# A minibinder against a Marinimicrobia thioredoxin domain

The binder covered a largely loop-built surface of a thioredoxin domain-containing protein from a Marinimicrobia bacterium. An exposed tryptophan lay there among prolines and isoleucines, with serines and basic side chains nearby. All structures and outcomes here were computed, not measured.

Target sequence: MFSLRKEFSTVFFVASILSAQFGELPPIKFDLTNGERIKFEDLSKKELVLIDYWALWCAPCLNKMSHLDRFQKEFASKGLKIISVNIDSERSISKVKSYIRSKGYSMLIAFDSSKENFRLVNGISIPYTILVNTEGKILYRHSGYVPGDEDILRKKIEIALNIPSGNS

Starting binder, 72 residues: SRVARRAVRALERAGDDFAAAYRLFLRYWQRRDRYSRSDLIAIIQKAYMLAREHGNDDAEELLRSVLRYVLQ

This is the structural model for those sequences.
């Protein structure tokens, strides 16, 4: 009986890790630009969450963020919350703050200077986008950006929010 | 290989502007399943060296992590 409990616990632990890798996010936290720290699950229990990973040196990241700003404005009342997570090192934080201040983006901005958050979500390259529903399930995961990818992302958001395409 | 050399030369030609070089690297990275492992390593190494040459320490750190990911 005791060996079965050990094997069950081991399977549970491995299944949790694999589930985070392929279907659900681990419990991550966001350090917001205003100094507040929030849990991912507190956002995702209420709304569809889009997580975006970016850096100042990453021109395609910056191009994508203008579309994310538009999506946050368009879909906020329909249950979308966007959080853009900066992965620049601590030496760049003041530059990042200045950039964000100059842009006035409508989505939440967080810092992940250690890249601990990025590693927990299996981040490899940026831009990196994760769409997660209110049940904590990953609906879409994408690395990179070329012009036009925002249309694919919009469709994923609309489907997840149950907005019929072609009725607009 | 010839595919890797072409990609590395394309990155080299974009190398005066690291933003352009990284955008080009991402096109290769997005299609990485088309390259042998050794070809992909050569492409990542070139992008990494460009980041270093530009003094872009944050990009260098990320590209080193990308290289480590492919090597494991």
């Amino acid at each position: 009986m005791f060996s079965l409990r050990k094997e069950f616990s081991t399977v549970f632990f491995v299944a949790s890790i694999l589930s985070a890798q392929f279907g659900e996010l681990p419990p991550i936290k966001f350090d917001l630009t205003n100094g507040e720290r929030i849990k991912f699950e507190d956002l995702s229990k209420k709304e569809l969450v889009l997580i975006d990973y970016w850096a100042l040196w990453c021109a395609p990241c910056l191009n994508k963020m203008s579309h994310l700003d538009r999506f946050q404005k368009e879909f906020a009342s329909k249950g979308l919350k966007i959080i853009s997570v900066n992965i620049d090192s601590e030496r760049s934080i003041s530059k990042v703050k200045s950039y964000i201040r100059s842009k006035g983006y409508s989505m939440l901005i967080a810092f992940d200077s250690s890249k601990e958050n990025f590693r927990l979500v299996n981040g490899i390259s940026i831009p990196y986008t994760i769409l997660v529903n209110t049940e904590g399930k990953i609906l879409y995961r994408h690395s990179g950006y070329v012009p036009g990818d925002e249309d694919i992302l919009r469709k994923k958001i609309e489907i997840a929010l149950n907005i019929p395409s072609g009725n607009s | 290989s010839r595919v890797a050399r072409r990609a590395v030369r394309a990155l080299e030609r974009a190398g005066d502007d690291f933003a352009a070089a990284y955008r080009l690297f991402l096109r290769y990275w997005q299609r990485r399943d088309r390259y042998s492992r050794s070809d992909l390593i050569a492409i990542i190494q070139k992008a990494y060296m460009l980041a270093r040459e530009h003094g872009n320490d944050d990009a260098e750190e990320l590209l080193r992590s990308v290289l480590r990911y492919v090597l494991q």

The binder faced this surface mainly with helices 2 and 4. Each trial made one or more swaps in the parent, meaning the best design up to that point.

## Trial 1: L62D

With L62D in helix 4, predicted binding weakened. The leucine had packed against target W57 and F118. Aspartate kept W57, hydrogen-bonded to it and formed a salt bridge with target K115, but lost F118, while binder N56 left W57. The polar gains probably did not repay putting a charge among aromatic rings.

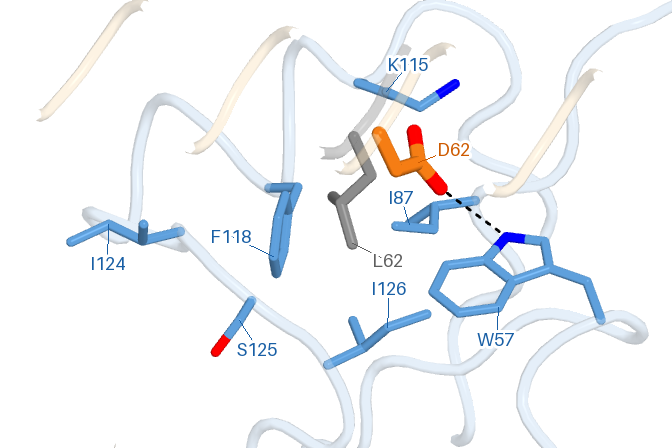
L62D beside target W57, K115 and F118, with the old side chain gray, the new one orange and target residues blue. Each close-up shows one of several predicted models, with close polar atoms joined by dashes; a bond that most other predictions lack is treated as absent in the text.

## Trial 2: Y22R

Y22R in helix 2 came out far worse than the parent in predicted binding. The tyrosine had rested on target W57 and hydrogen-bonded to the backbone of target I126. Arginine gave no reliable pose, suggesting that a flexible, charged chain could not replace the ring and its hydroxyl.

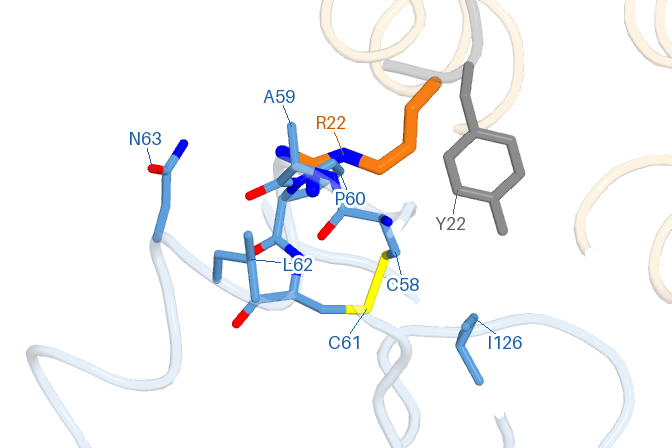
Y22R laid onto the parent's pose, near target C58, P60 and I126.

## Trial 3: Q45K

Against the parent, Q45K in helix 3 ranked higher for predicted binding. Neither glutamine nor lysine touched the target consistently, so the contacts did not explain the gain. The variant became the parent.

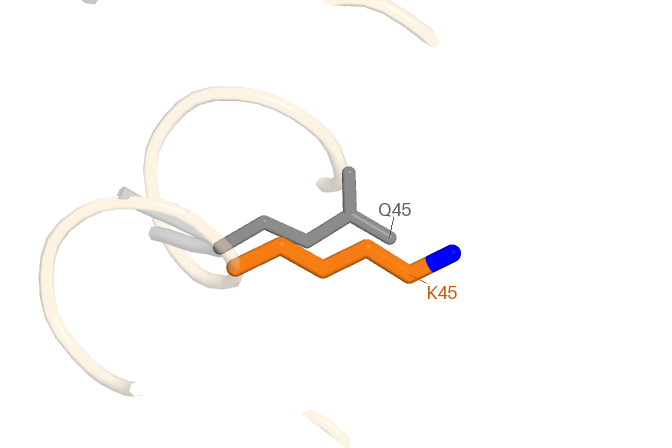
Q45K, with no target residue close enough to draw.

## Trial 4: L62I

Introducing L62I gave much looser predicted binding. In this parent, the helix 4 leucine lay against target W57 and I126. Isoleucine touched target W57, I87, K115 and F118, and binder W29 lost its packing on target S125. Its different shape may have disturbed the fit, and reaching more residues brought no benefit.

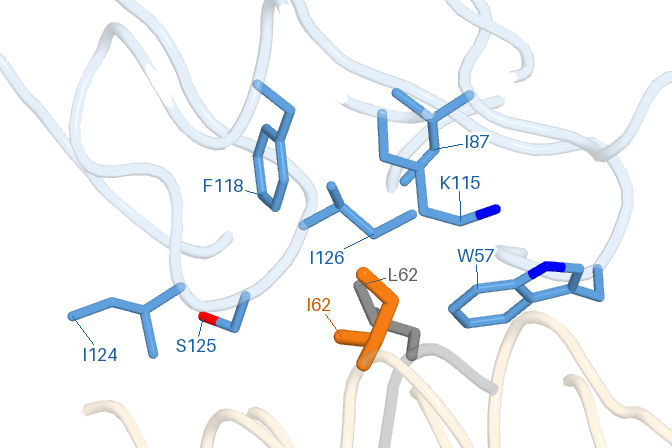
L62I among target W57, I87, K115, F118 and I126.

## Trial 5: R23I and D57E

The variant carrying R23I and D57E was predicted to associate far more readily than the parent. In helix 2, arginine had only grazed target A59, whereas isoleucine packed on target P60, a suitably nonpolar partner. In helix 4, aspartate had hardly reached target R91, whereas the longer glutamate lay against it and formed a salt bridge. Either swap could have driven the gain, and both were carried forward.

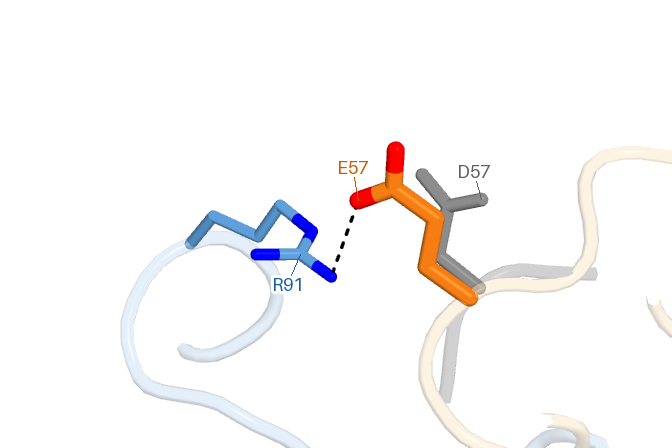
D57E next to target R91.

## Trial 6: F18Y and E57N

With F18Y and E57N, predicted binding weakened sharply. Phenylalanine in helix 2 had packed on target W57, which tyrosine only brushed. In helix 4, the shorter, neutral asparagine gave up glutamate's packing and salt bridge with target R91. Both losses plausibly mattered, but their shares could not be separated.

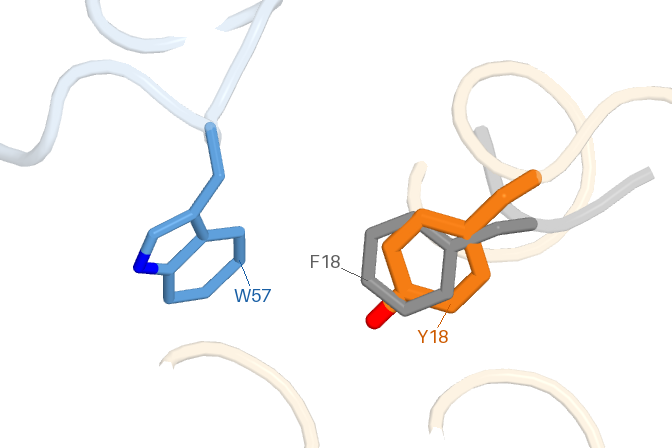
F18Y next to target W57.

## Trial 7: L26R

L26R in helix 2 was far worse than the parent in predicted binding. Leucine had fitted against target P60 and G144, and the variant could not be placed with confidence. Arginine's length or positive charge probably suited this spot by the target backbone poorly.

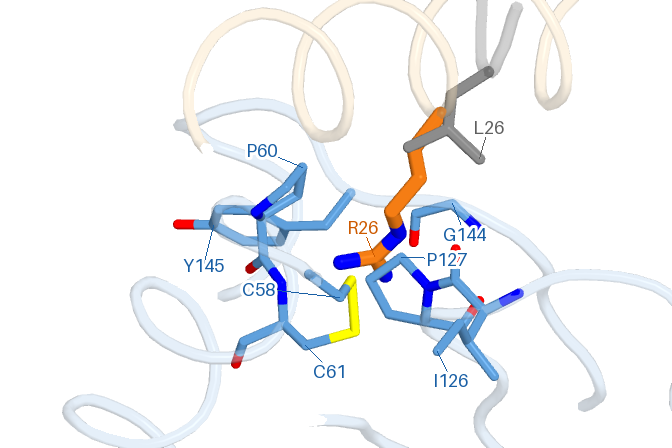
L26R laid onto the parent's pose, near target P60, G144 and Y145.

## Trial 8: D58Q

Compared with the parent, D58Q in helix 4 ranked far lower for predicted binding. Although close to the like charge of target D88, the aspartate had hydrogen-bonded to target S89, including its backbone, and S92, and formed a salt bridge with R91. Glutamine left the pose uncertain, perhaps because this network needed a short, charged acceptor.

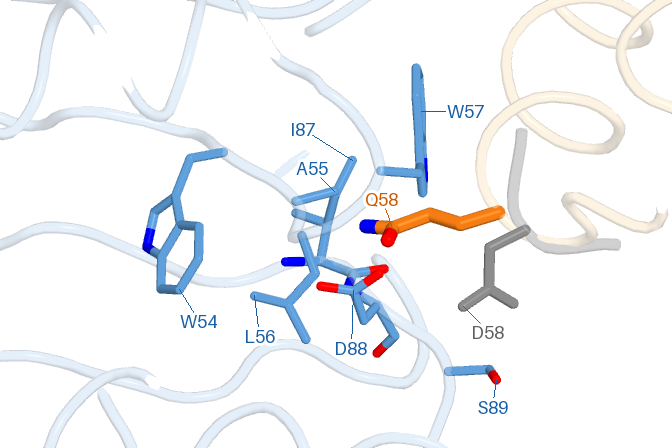
D58Q laid onto the parent's pose, near target W57, D88 and S89.

## Trial 9: V3E

Introducing V3E in helix 1 left predicted binding about steady. Valine had made no lasting target contact and glutamate only skimmed target P147, consistent with a position outside the main interface. The swap was not kept.

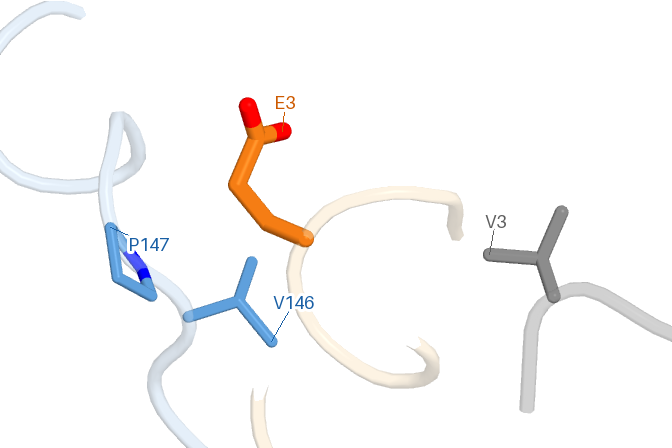
V3E near target V146 and P147, with the old binder laid onto the new pose.

## Trial 10: E61D

The E61D variant was predicted to associate about as readily as the parent. This helix 4 acid traded a salt bridge with target K115 for one with target R91, so either basic partner seemed to serve. The parent kept glutamate.

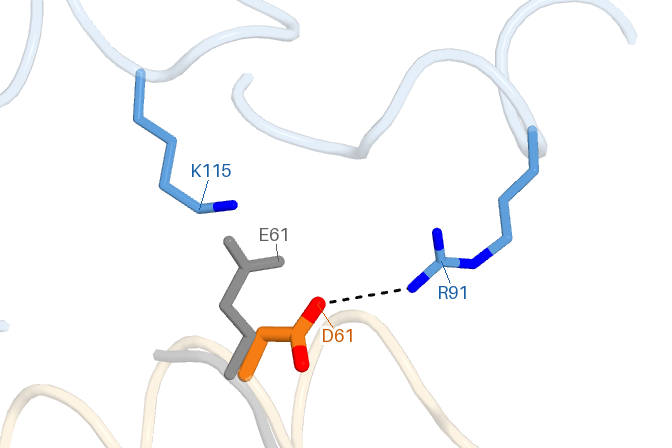
E61D with target R91 and K115.

## Trial 11: D58N

With D58N in helix 4, predicted binding fell steeply. No dependable pose emerged to preserve aspartate's bonds to target S89, R91 and S92. Asparagine is nearly the same size, so glutamine's extra length was probably not the whole problem earlier. Both results pointed to the carboxylate itself.

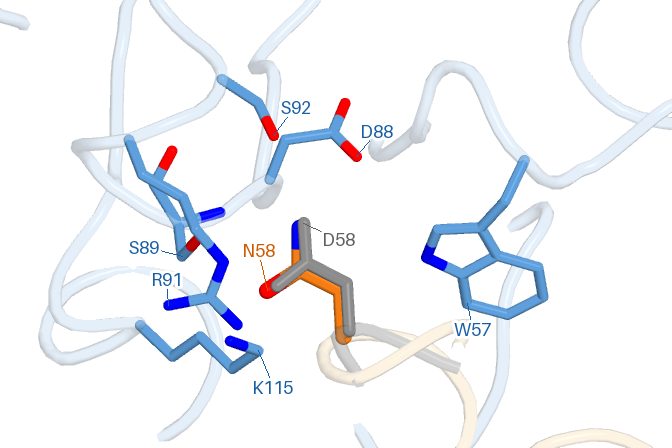
D58N laid onto the parent's pose, near target S89, R91 and S92.

## Trial 12: E57D and A59V

E57D with A59V, both in helix 4, proved far worse than the parent in predicted binding. Aspartate kept the salt bridge to target R91 but lost glutamate's packing there. Valine touched target W57 as alanine had, while binder L26 left target P60 and binder N56 left W57. Shorter reach, added bulk or both may have shifted the binder.

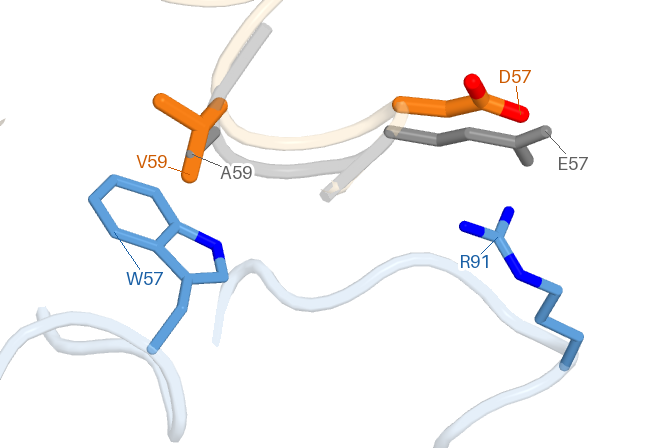
E57D and A59V with target W57 and R91.

## Trial 13: W29V

Set against the parent, W29V in helix 2 ranked far lower for predicted binding. Tryptophan had covered target I124 and hydrogen-bonded to target S125. Valine yielded no trustworthy pose, probably because it offered neither the broad ring nor a side-chain donor.

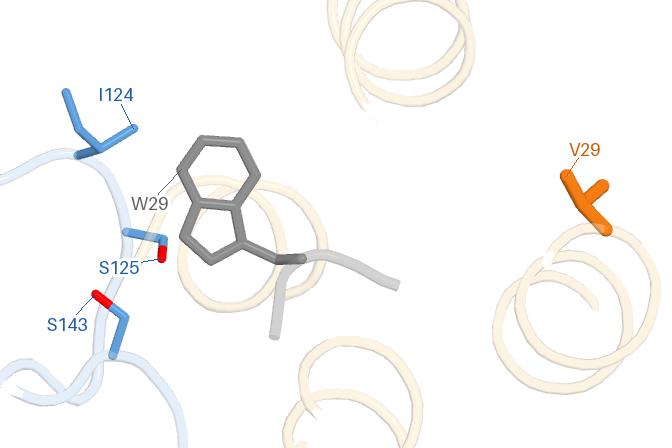
W29V laid onto the parent's pose, near target I124, S125 and S143.

## Trial 14: L62V

Introducing L62V in helix 4 kept predicted binding roughly level. Valine packed on target W57 as leucine had, although binder D58 lost its packing and backbone bond with target S89. Valine branches near the backbone just as isoleucine does, so branching alone could not explain the isoleucine result on an earlier parent. Leucine stayed.

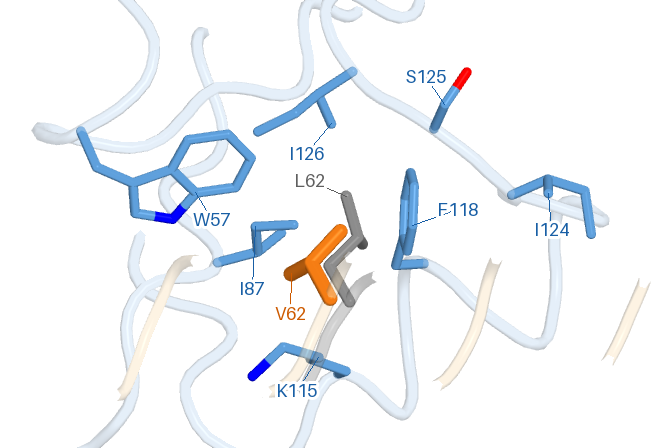
L62V near target W57, F118 and I126.

## Trial 15: L26D

The L26D variant was predicted to associate far more readily than the parent. Aspartate retained leucine's helix 2 packing on target P60 and G144 and added a hydrogen bond to the backbone of target Y145. Binder Y22 also gained contact with target C58 and a hydrogen bond to S125, and binder I23 reached target A59. A short acceptor apparently satisfied exposed backbone, as neither leucine nor arginine could. This became the parent.

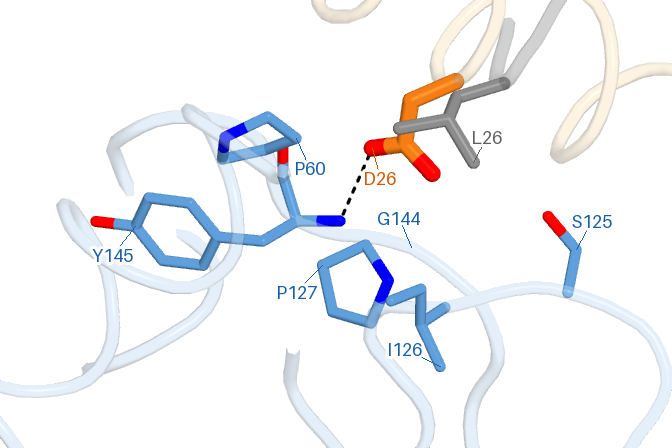
L26D among target P60, G144 and Y145.

## Trial 16: Q30L and Y69M

With Q30L and Y69M, predicted binding weakened. In helix 2, glutamine had touched target G144, whereas leucine met target H142 and V146. In helix 4, methionine packed on target I124 as tyrosine had. Losing the polar amide or the aromatic ring may have been costly, but neither swap was tested alone.

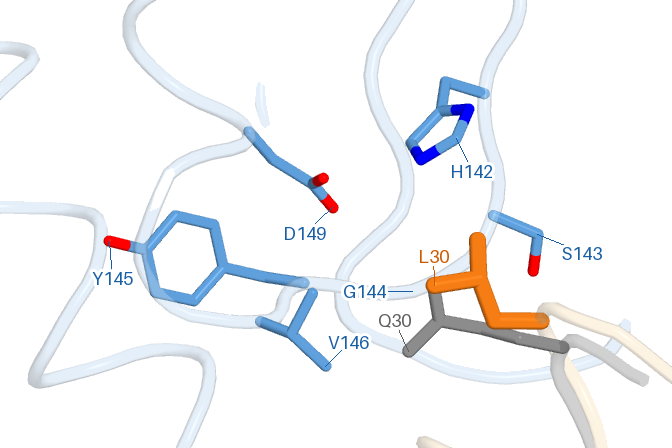
Q30L near target H142, G144 and V146.

## Trial 17: R27F

R27F in helix 2 was about equivalent to the parent in predicted binding. Arginine had leaned on target V146, which phenylalanine scarcely touched, suggesting that this contact contributed little. The parent was unchanged.

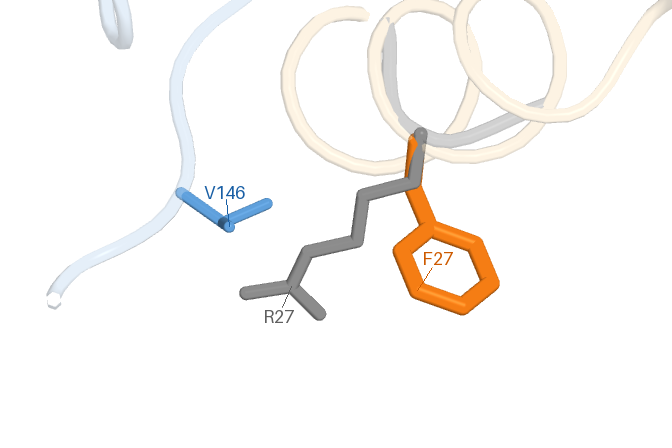
R27F next to target V146.

## Trial 18: Y22L and D58H

Relative to the parent, Y22L with D58H ranked far lower for predicted binding. In helix 2, leucine removed the ring that lay on target W57, C58 and P60, along with the hydrogen bonds to S125 and I126. In helix 4, histidine replaced the carboxylate engaging target S89, R91 and S92. The pose could not be resolved, and either swap might have been responsible.

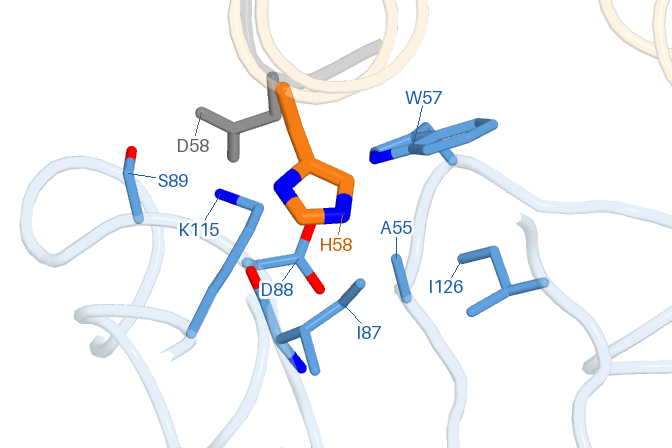
D58H laid onto the parent's pose, near target W57, D88 and S89.

## The best design

The best design came from trial 15 and carried R23I, L26D, Q45K and D57E. Its modelled interface was confident, and it ranked far above the start for predicted binding.

Final binder: SRVARRAVRALERAGDDFAAAYILFDRYWQRRDRYSRSDLIAIIKKAYMLAREHGNEDAEELLRSVLRYVLQ

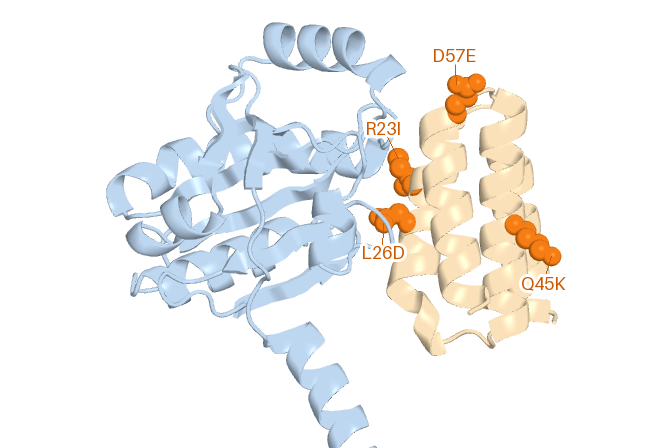
The final complex, with the target pale blue, the binder pale orange and side chains that differ from the start as orange spheres.

## What this target wants from a binder

On helix 2, the predictions favored Y22 against target W57 and the I126 backbone, W29 over target I124 and S125, and a short acid at binder position 26 beside the target Y145 backbone. On helix 4, they favored D58 facing target S89, R91 and S92, where even the closest amide fell far short.

Target W57 was best served by nonpolar neighbours: binder F18, A59, and leucine or valine at 62. Binder I23 on target P60 and E57 on target R91 were favored as a pair. The evidence for these two, and for F18 and A59, came only from combined swaps. Binder positions 3, 27 and 61 tolerated the changes tried, and the predicted benefit of K45 remained unexplained.

The predictions argued against arginine at binder positions 22 and 26, valine at 29, amides at 58, and aspartate or isoleucine at 62.